Researcher: The target is an actinomycete F420-dependent LLM class oxidoreductase of the TIGR03619 family: MRLGLFGVNTDLCALDPRVAAEVVVAAEQSGWESAWTGEHYALPDPPVPASPARPDTPFLDPFVALGHLAGVTTSLLLGTGVTVVPVHQPVILAKQVASVDRISDGRFLFGIGVGYLEPEFRALGVSINDRGARTDEYLDALQALWTTSSVHYVGPRVAISGVTAEPRPVRPGGPPLHVGGAAPAALRRTVLRAHGWYGWGVDPEQTAAIVTQLAELADNLDRPAELGRLEISVTPPARAALDASLVATYAEAGVDRLIVSPPGRVRRDREALLRFVRDTPAALR

The starting design is a 66-residue minibinder: MKFYFLVETRDDFFILETESDKPLTEEQRKEIEKQIKQFGFHGYEVKSLEEAKKLIEKLKEEDKNR

Predicted complex (target, then binder):
């Protein structure tokens, strides 16, 4: 089981980036494989049922945060968990992804989703109604921007012509793509486009069911061979008691990486967070 | 009418407040619960902000004993 640390751009790590640097250096030295950002540009206030956090929860921009953290690490993989693709301008997003991939020397894992949070979409001036189709078109635009010169890409929502976007990502065709979401369209997107799937707040039983669905879809949709074996990453439910037994249960369900979110009280206390980071990998073995 | 839900995240809490001219149906409650659960959070329907605050303190105290 590979371990990822979630929230390296949130809470205290957002308010004091020197703490974020200490945390990822400690993670790299303590048996973590990866560190992951969350993405919220604005949160509903008052909260709505779909709210993922308190309205006042600090989040740094994920690409700005990962650019900083890439510069202080040498081997730790760095991921977005996840970028809400449809709310980004695709030419700018292509640049941000390529930049983090270059700064990290190919350590970037590009986690994406279609989003759920209507008040945030509204604040960003993007309709939530076509978020799936917009995501697919934007992913095609990113591929064109990363793989061709004097780009010519015309879709229903995006028209790009007569430009070249350098640098390209270190990895030809872009960093590994990890897709979030359990809706049928998200699982199809995973099978057809992605190197991995990222489940948020799913338990081992739910994970096993989704892994079965992904395998059936891979057969039925003729998953491109070049994408390889689908990598399964999960963040456990917020109240899960994470221990070696639960880790073994997730591994049995088909999980390749557990992306661990520290408790909120831990994320707001420097000493507690550093202790959590240093001690958790050994405690989970 | 105002309806309140305490949402328990990882070890944080926030209060949803919603307003309706009619009592919430079971389908409406299930939909709210579904949205809360999509991140592995837990929701508690409470009658007032005061009850939400009392429940927060109870849950925090139970958490210290683990």
């Amino acid at each position: 089981m590979r371990l990822g640390l979630f929230g390296v751009n949130t809470d205290l790590c957002a308010l004091d980036p020197r703490v974020a640097a200490e945390v990822v250096v400690a993670a790299e030295q303590s048996g973590w494989e990866s560190a992951w950002t969350g993405e919220h540009y604005a949160l509903p206030d008052p909260p709505v049922p779909a709210s993922p956090a308190r309205p006042d929860t600090p989040f740094l921009d994920p690409f700005v945060a990962l650019g900083h953290l890439a510069g202080v690490t040498t081997s730790l993989l760095l991921g977005t968990g996840v970028t809400v693709v449809p709310v980004h301008q695709p030419v700018i997003l292509a640049k941000q992804v390529a930049s983090v991939d270059r700064i990290s020397d190919g350590r970037f894992l590009f986690g994406i989703g279609v989003g759920y949070l209507e008040p945030e979409f509204r604040a960003l001036g993007v309709s939530i109604n076509d978020r799936g189709a917009r995501t697919d078109e934007y992913l095609d635009a990113l591929q064109a921007l990363w793989t061709t010169s004097s780009v010519h890409y015309v879709g229903p929502r995006v028209a790009i012509s007569g430009v070249t976007a350098e640098p390209r990502p270190v990895r030809p065709g872009g960093p590994p793509l990890h897709v979030g979401g359990a809706a049928p369209a998200a699982l199809r997107r995973t099978v057809l486009r992605a190197h991995g799937w990222y489940g948020w707040g799913v338990d081992p039983e739910q994970t096993a069911a989704i892994v079965t669905q992904l395998a059936e879809l891979a057969d039925n949709l003729d998953r491109p061979a070049e994408l390889g074996r689908l990598e399964i990453s999960v963040t456990p439910p917020a109240r899960a008691a994470l221990d070696a037994s639960l880790v073994a249960t997730y591994a049995e369900a088909g999980v390749d990486r557990l992306i661990v979110s520290p408790p909120g009280r831990v994320r707001r206390d420097r000493e507690a967070l550093l202790r959590f980071v240093r001690d958790t990998p050994a405690a989970l073995r | 009418m105002k309806f309140y839900f305490l949402v328990e995240t990882r070890d944080d809490f926030f209060i949803l407040e919603t307003e309706s001219d009619k009592p919430l149906t079971e389908e409406q409650r299930k939909e709210i619960e579904k949205q809360i659960k999509q991140f592995g959070f837990h929701g508690y329907e409470v009658k007032s902000l005061e009850e939400a605050k009392k429940l927060i303190e109870k849950l925090k105290e139970e958490d210290k004993n683990r």

Where do they meet?

Modeller: All structures and outcomes here are model predictions rather than experimental results. The binder's second strand and first helix lie against a proline-rich target loop, Pro46 to Arg54, with the target's Tyr116 and Trp200 nearby. The binder's first strand and the following loop face the target's Ala238, Arg239 and the arginine-rich stretch from Pro263 to Arg268. Each variant is compared with the reference, the best design so far.

Researcher: The binder's Asp11 hydrogen-bonds to the backbone of target Gly264 and Arg265 and forms a salt bridge with the latter, while its Phe39 rests on target Pro52 and Trp200. Does p.Asp11Tyr with p.Phe39Trp enhance affinity?

Modeller: No, predicted affinity is diminished. The variant has no reliable placement. Lost polar bonds or added bulk could be responsible, but the swaps cannot be judged separately.

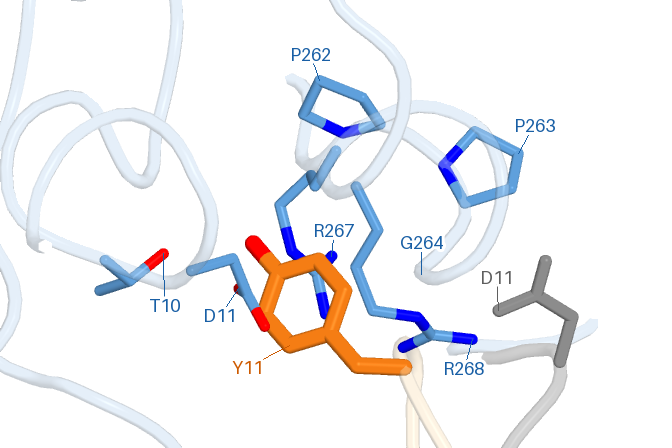
The p.Asp11Tyr swap overlaid on the reference pose near target Pro263, Gly264, Arg267 and Arg268, with the old side chain gray, the new one orange and target residues blue. Dashes in these pictures mark polar contacts in a single prediction; the text goes by what most predictions agree on, which may be fewer bonds.

Researcher: Gln38, in the binder's first helix, grazes target Ala50, Tyr116 and Trp200. What happens to binding with p.Gln38Leu?

Modeller: It is predicted to deteriorate, and no clear binding position emerges. The polar amide may matter more than its light contacts suggest.

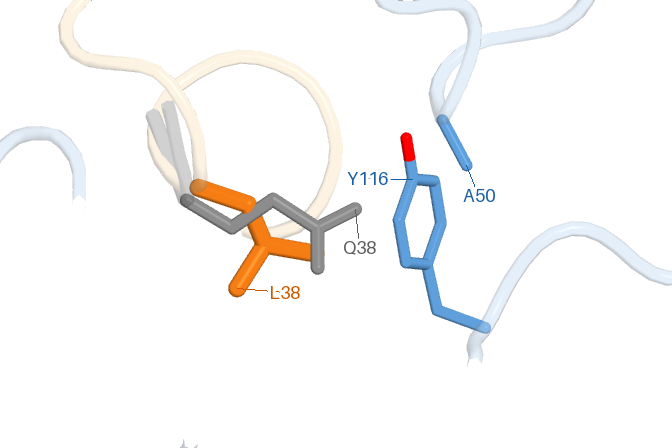
The p.Gln38Leu swap beside target Ala50 and Tyr116.

Researcher: Ile36, on the same helix, just reaches target Pro49. How does p.Ile36Val affect the bound state?

Modeller: Its predicted stability is essentially unaltered, so the reference stays. Valine keeps the faint contact, suggesting the extra carbon contributes little, although binder Asp11 loses its hydrogen bonds to the target backbone.

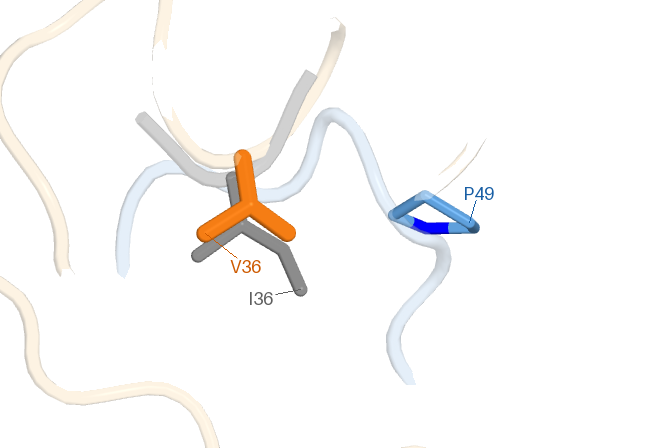
The p.Ile36Val swap beside target Pro49.

Researcher: His42, on the binder's third strand, brushes target Arg239. How does p.His42Lys alter the interaction?

Modeller: The predicted interaction is greatly enhanced, and this becomes the reference. Lysine lies against Arg239, binder Thr9 gains a backbone hydrogen bond to that arginine, and binder Arg66 no longer sits near it. Lysine and arginine repel, so the benefit may come from packing and these neighbouring adjustments.

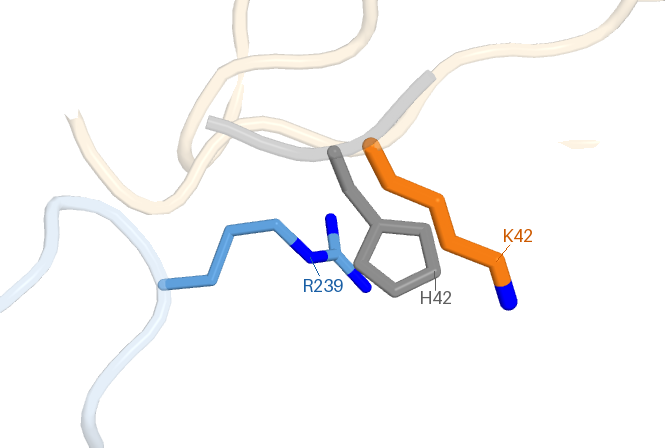
The p.His42Lys swap beside target Arg239.

Researcher: Leu16, on the binder's second strand, covers target Pro47, Val48 and Pro49, and its loop residue Phe41 contacts target Pro52 and Ala238. Does p.Leu16Phe with p.Phe41Val affect binding?

Modeller: It seems to: predicted binding weakens sharply, with no dependable bound structure. A ring at 16 may crowd the target loop, and valine at 41 may leave a gap. Either could account for the loss.

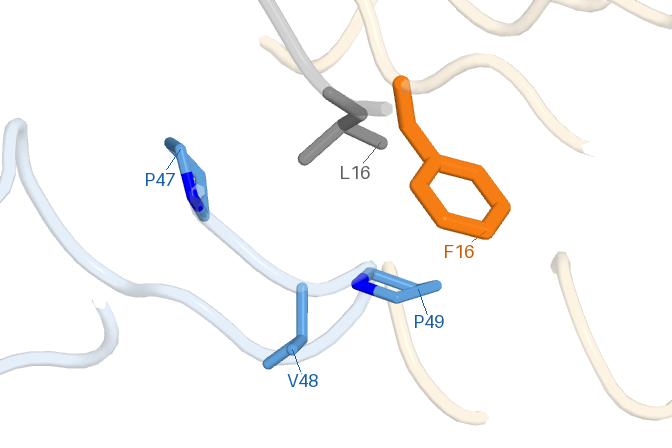
The p.Leu16Phe swap beside target Pro47, Val48 and Pro49.

Researcher: The binder's loop residue Asp12 forms salt bridges with target Arg54 and Arg268. Does p.Asp12Lys show enhanced affinity over the reference?

Modeller: No, computed affinity is greatly diminished, and the binder's position becomes uncertain. Putting a positive charge between two arginines probably turns attraction into repulsion.

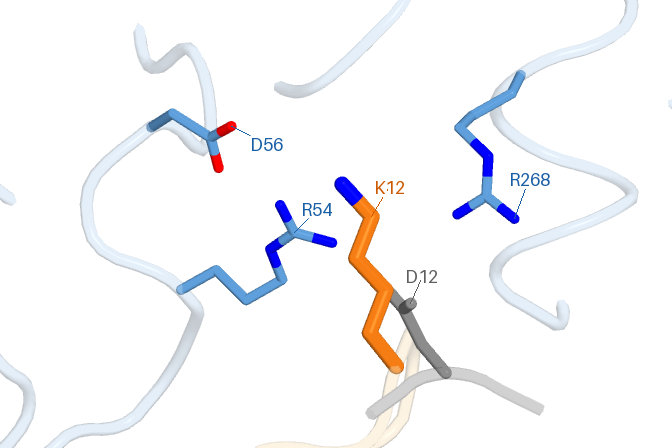
The p.Asp12Lys swap near target Arg54, Asp56 and Arg268.

Researcher: Binder Gln38 now lightly touches target Gly201 as well as Ala50, Tyr116 and Trp200. What happens with p.Gln38Asn?

Modeller: Binding is expected to deteriorate severely, and the complex cannot be modelled with confidence. Asparagine keeps the amide but is one carbon shorter. Taken with the leucine result, this suggests that both reach and polarity matter, though such slight contacts do not explain so large a loss.

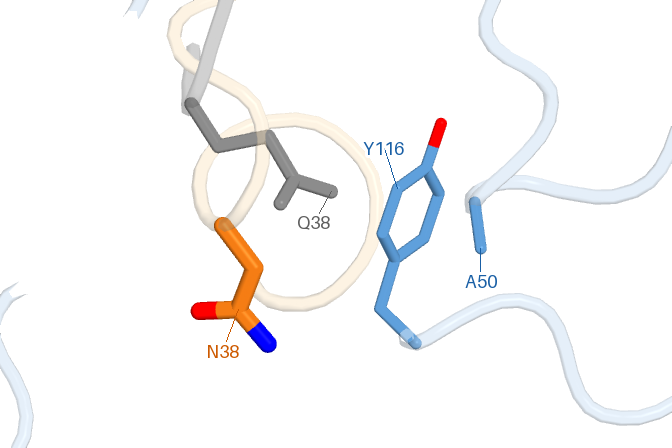
The p.Gln38Asn swap beside target Ala50 and Tyr116.

Researcher: In the binder's loops, Thr9 has its backbone hydrogen bond to target Arg239, and Phe41 sits against target Pro52 and Ala238. How would you characterise the impact of p.Thr9Phe with p.Phe41Glu?

Modeller: The modelled bound state is strongly destabilised. The binder shifts, with Phe9 meeting target Pro52 and Trp200 and Glu41 scarcely reaching Pro52. Binder Arg10 gains hydrogen bonds but approaches the like-charged target Arg267, while binder Asp11 loses its bonds to the target backbone. A carboxylate probably suits this nonpolar patch poorly, but neither swap is isolated.

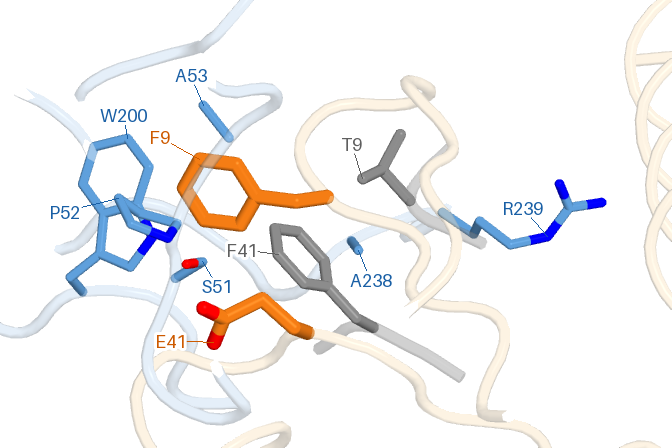
The p.Thr9Phe and p.Phe41Glu swaps near target Pro52, Trp200, Ala238 and Arg239.

Researcher: Phe14, on the binder's second strand, nestles among target Pro47, Ser51, Ala53 and Arg54. How does p.Phe14Arg alter the interaction?

Modeller: The predicted interaction is greatly diminished, leaving no trustworthy pose. Arginine probably sacrifices nonpolar packing while bringing a positive charge close to Arg54.

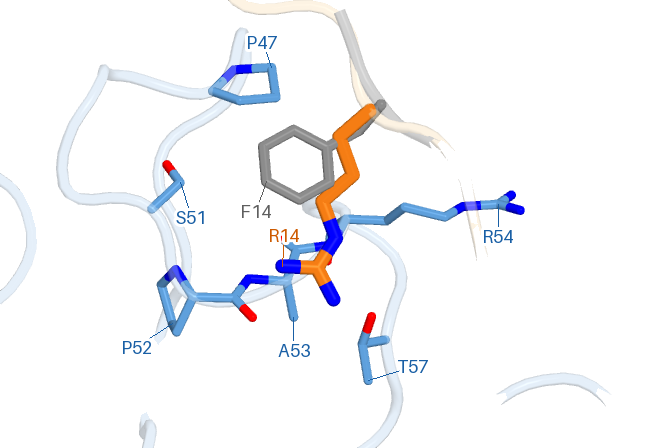
The p.Phe14Arg swap overlaid on the reference pose near target Pro47, Ser51, Ala53 and Arg54.

Researcher: Binder Phe39 now contacts target Pro52, Tyr116 and Trp200, and its backbone hydrogen-bonds to that of target Ala238. Does p.Phe39Ser affect binding?

Modeller: It appears to: computed binding weakens drastically, and no convincing arrangement is found. Small, polar serine presumably cannot fill the space between those three rings.

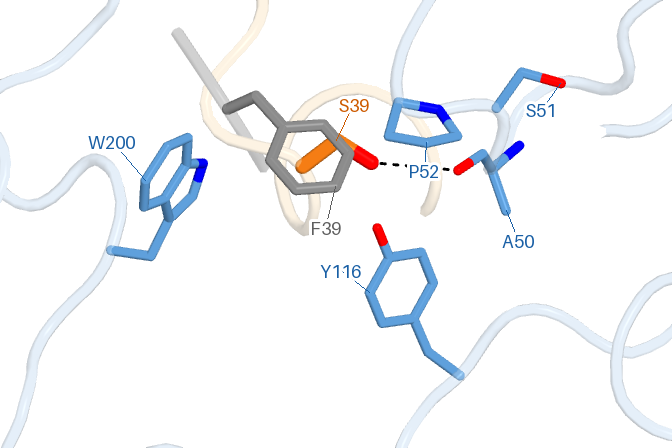
The p.Phe39Ser swap near target Pro52, Tyr116 and Trp200.

Researcher: Binder Leu16 still lies across target Pro47, Val48 and Pro49. Does p.Leu16Trp enhance affinity?

Modeller: No, predicted affinity is far lower, and the binder cannot be placed reliably. The indole is probably too bulky for a stretch of loop stiffened by prolines.

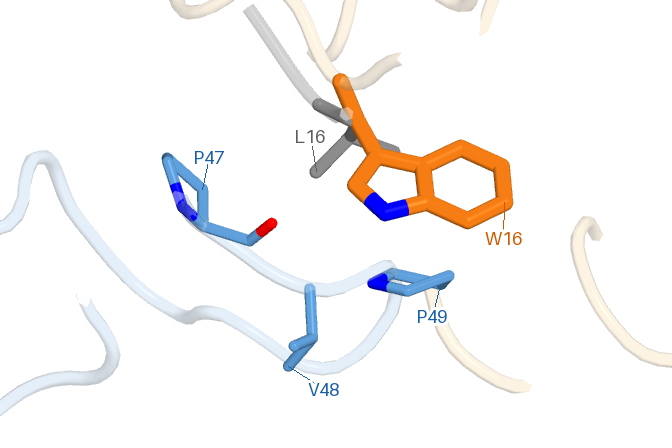
The p.Leu16Trp swap beside target Pro47, Val48 and Pro49.

Researcher: With the same leucine and the same contacts, what happens with p.Leu16Ile?

Modeller: Binding is predicted to improve, and this becomes the reference, keeping Lys42. Isoleucine touches the same target residues, so the contacts do not explain the gain. Its branching near the backbone suits strands, and its shape may fit the loop more easily.

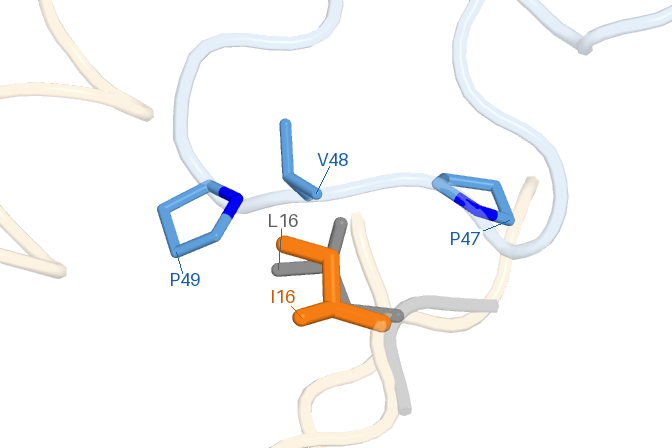
The p.Leu16Ile swap beside target Pro47, Val48 and Pro49.

Researcher: The binder's loop residue Arg10 leans on target Ala238 and Pro263, and its Ile16 on target Pro47 to Pro49. What is the impact of p.Arg10Asp with p.Ile16Ala?

Modeller: The modelled bound state is stabilised, and both swaps enter the reference. Asp10 keeps its neighbours and adds a hydrogen bond to the backbone of target Gly264, while Ala16 still reaches the same loop residues. Binder Thr18 and Ile36 settle against target Pro49, and binder Phe13 gains a backbone hydrogen bond to target Arg54. In exchange, the binder's Asp11, Asp12 and Lys42 lose contacts with target Pro263, Arg268 and Arg239, respectively. An acid may suit the arginine-rich surroundings, and alanine may allow a closer approach, but neither can take sole credit.

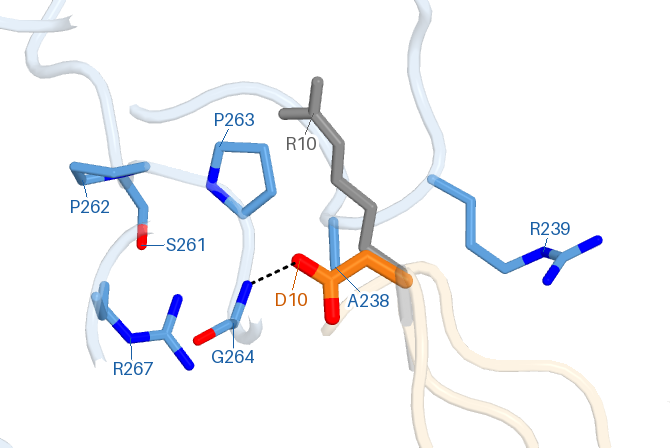
The p.Arg10Asp swap near target Ala238, Pro263, Gly264 and Arg267.

Researcher: Gln35, in the binder's first helix, rests against target Pro49 and Ala50. How does p.Gln35Trp alter the interaction?

Modeller: It leaves the predicted strength about the same and is not kept. Tryptophan holds those contacts and also reaches target Tyr116. Binder Gln38 engages Ala50 and Tyr116 more closely, and binder Asp10 gains a salt bridge with target Arg267. There seems to be room for bulk here, but the extra contacts bring no clear benefit.

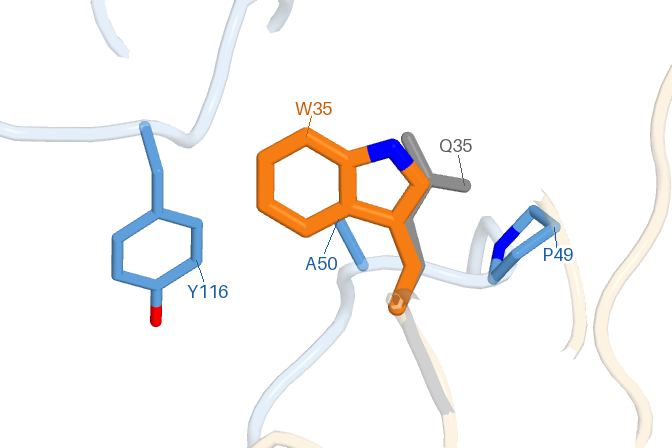
The p.Gln35Trp swap near target Pro49, Ala50 and Tyr116.

Researcher: Binder Asp12 pairs with target Arg54, and binder Phe14 contacts target Pro47, Ser51, Ala53 and Arg54. Does p.Asp12Glu with p.Phe14Met affect binding?

Modeller: It doesn't appear to: predicted binding is comparable, and the reference stays. Glu12 forms salt bridges with target Arg54 and Arg268, Met14 keeps the ring's contacts, and binder Asp10 pairs with target Arg267. The swaps are probably tolerated together because they preserve negative charge at 12 and nonpolar bulk at 14.

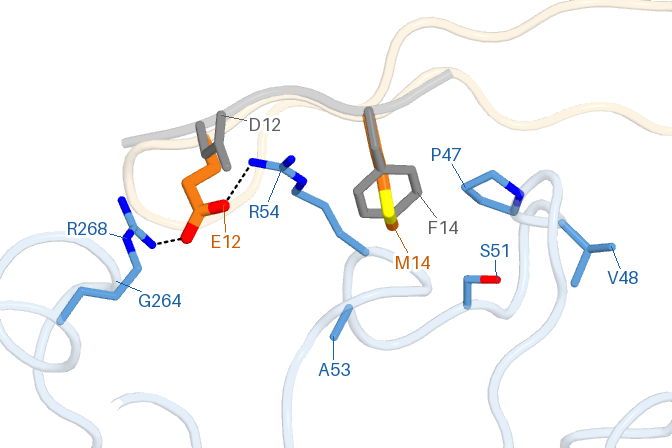
The p.Asp12Glu and p.Phe14Met swaps near target Pro47, Ser51, Ala53, Arg54 and Arg268.

Researcher: Which design ranks highest overall?

Modeller: The one that differs from the start by p.Arg10Asp, p.Leu16Ala and p.His42Lys, and is predicted to bind far better: MKFYFLVETDDDFFIAETESDKPLTEEQRKEIEKQIKQFGFKGYEVKSLEEAKKLIEKLKEEDKNR

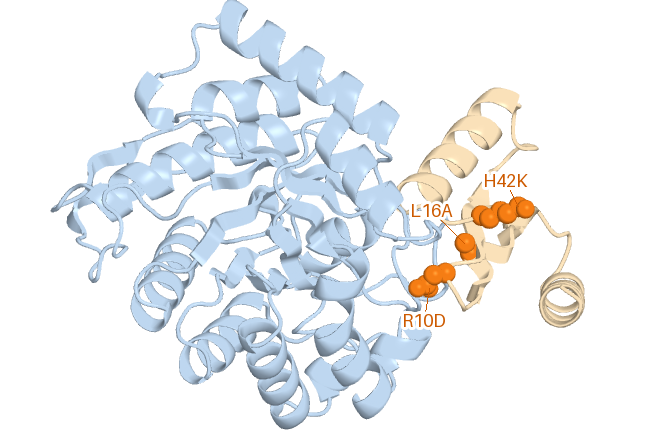
The final complex, with the target pale blue, the binder pale orange and the side chains that differ from the start as orange spheres.

Researcher: What does this target want from a binder?

Modeller: The predictions favor a close nonpolar fit around its proline-rich loop. On the binder, that means phenylalanine at 39 and probably 41, a sizeable hydrophobic residue at 14, and a compact one at 16, such as isoleucine or, alongside Asp10, alanine. They also favor an acidic binder loop at 10 to 12, facing the target's arginines and the backbone around its Gly264. Binder Glu8 and Thr9 hold target Arg239. Lysine is preferred to histidine at binder position 42, although its packing against that arginine does not persist, and glutamine is best kept at 38. Positions 35 and 36 allow some variation.

The changes to avoid in the binder are positive charge at 12 or 14, a large aromatic at 16, a small polar residue at 39, and leucine or asparagine at 38. Replacing Asp11 or Phe41 also looks risky, though that evidence comes only from paired swaps.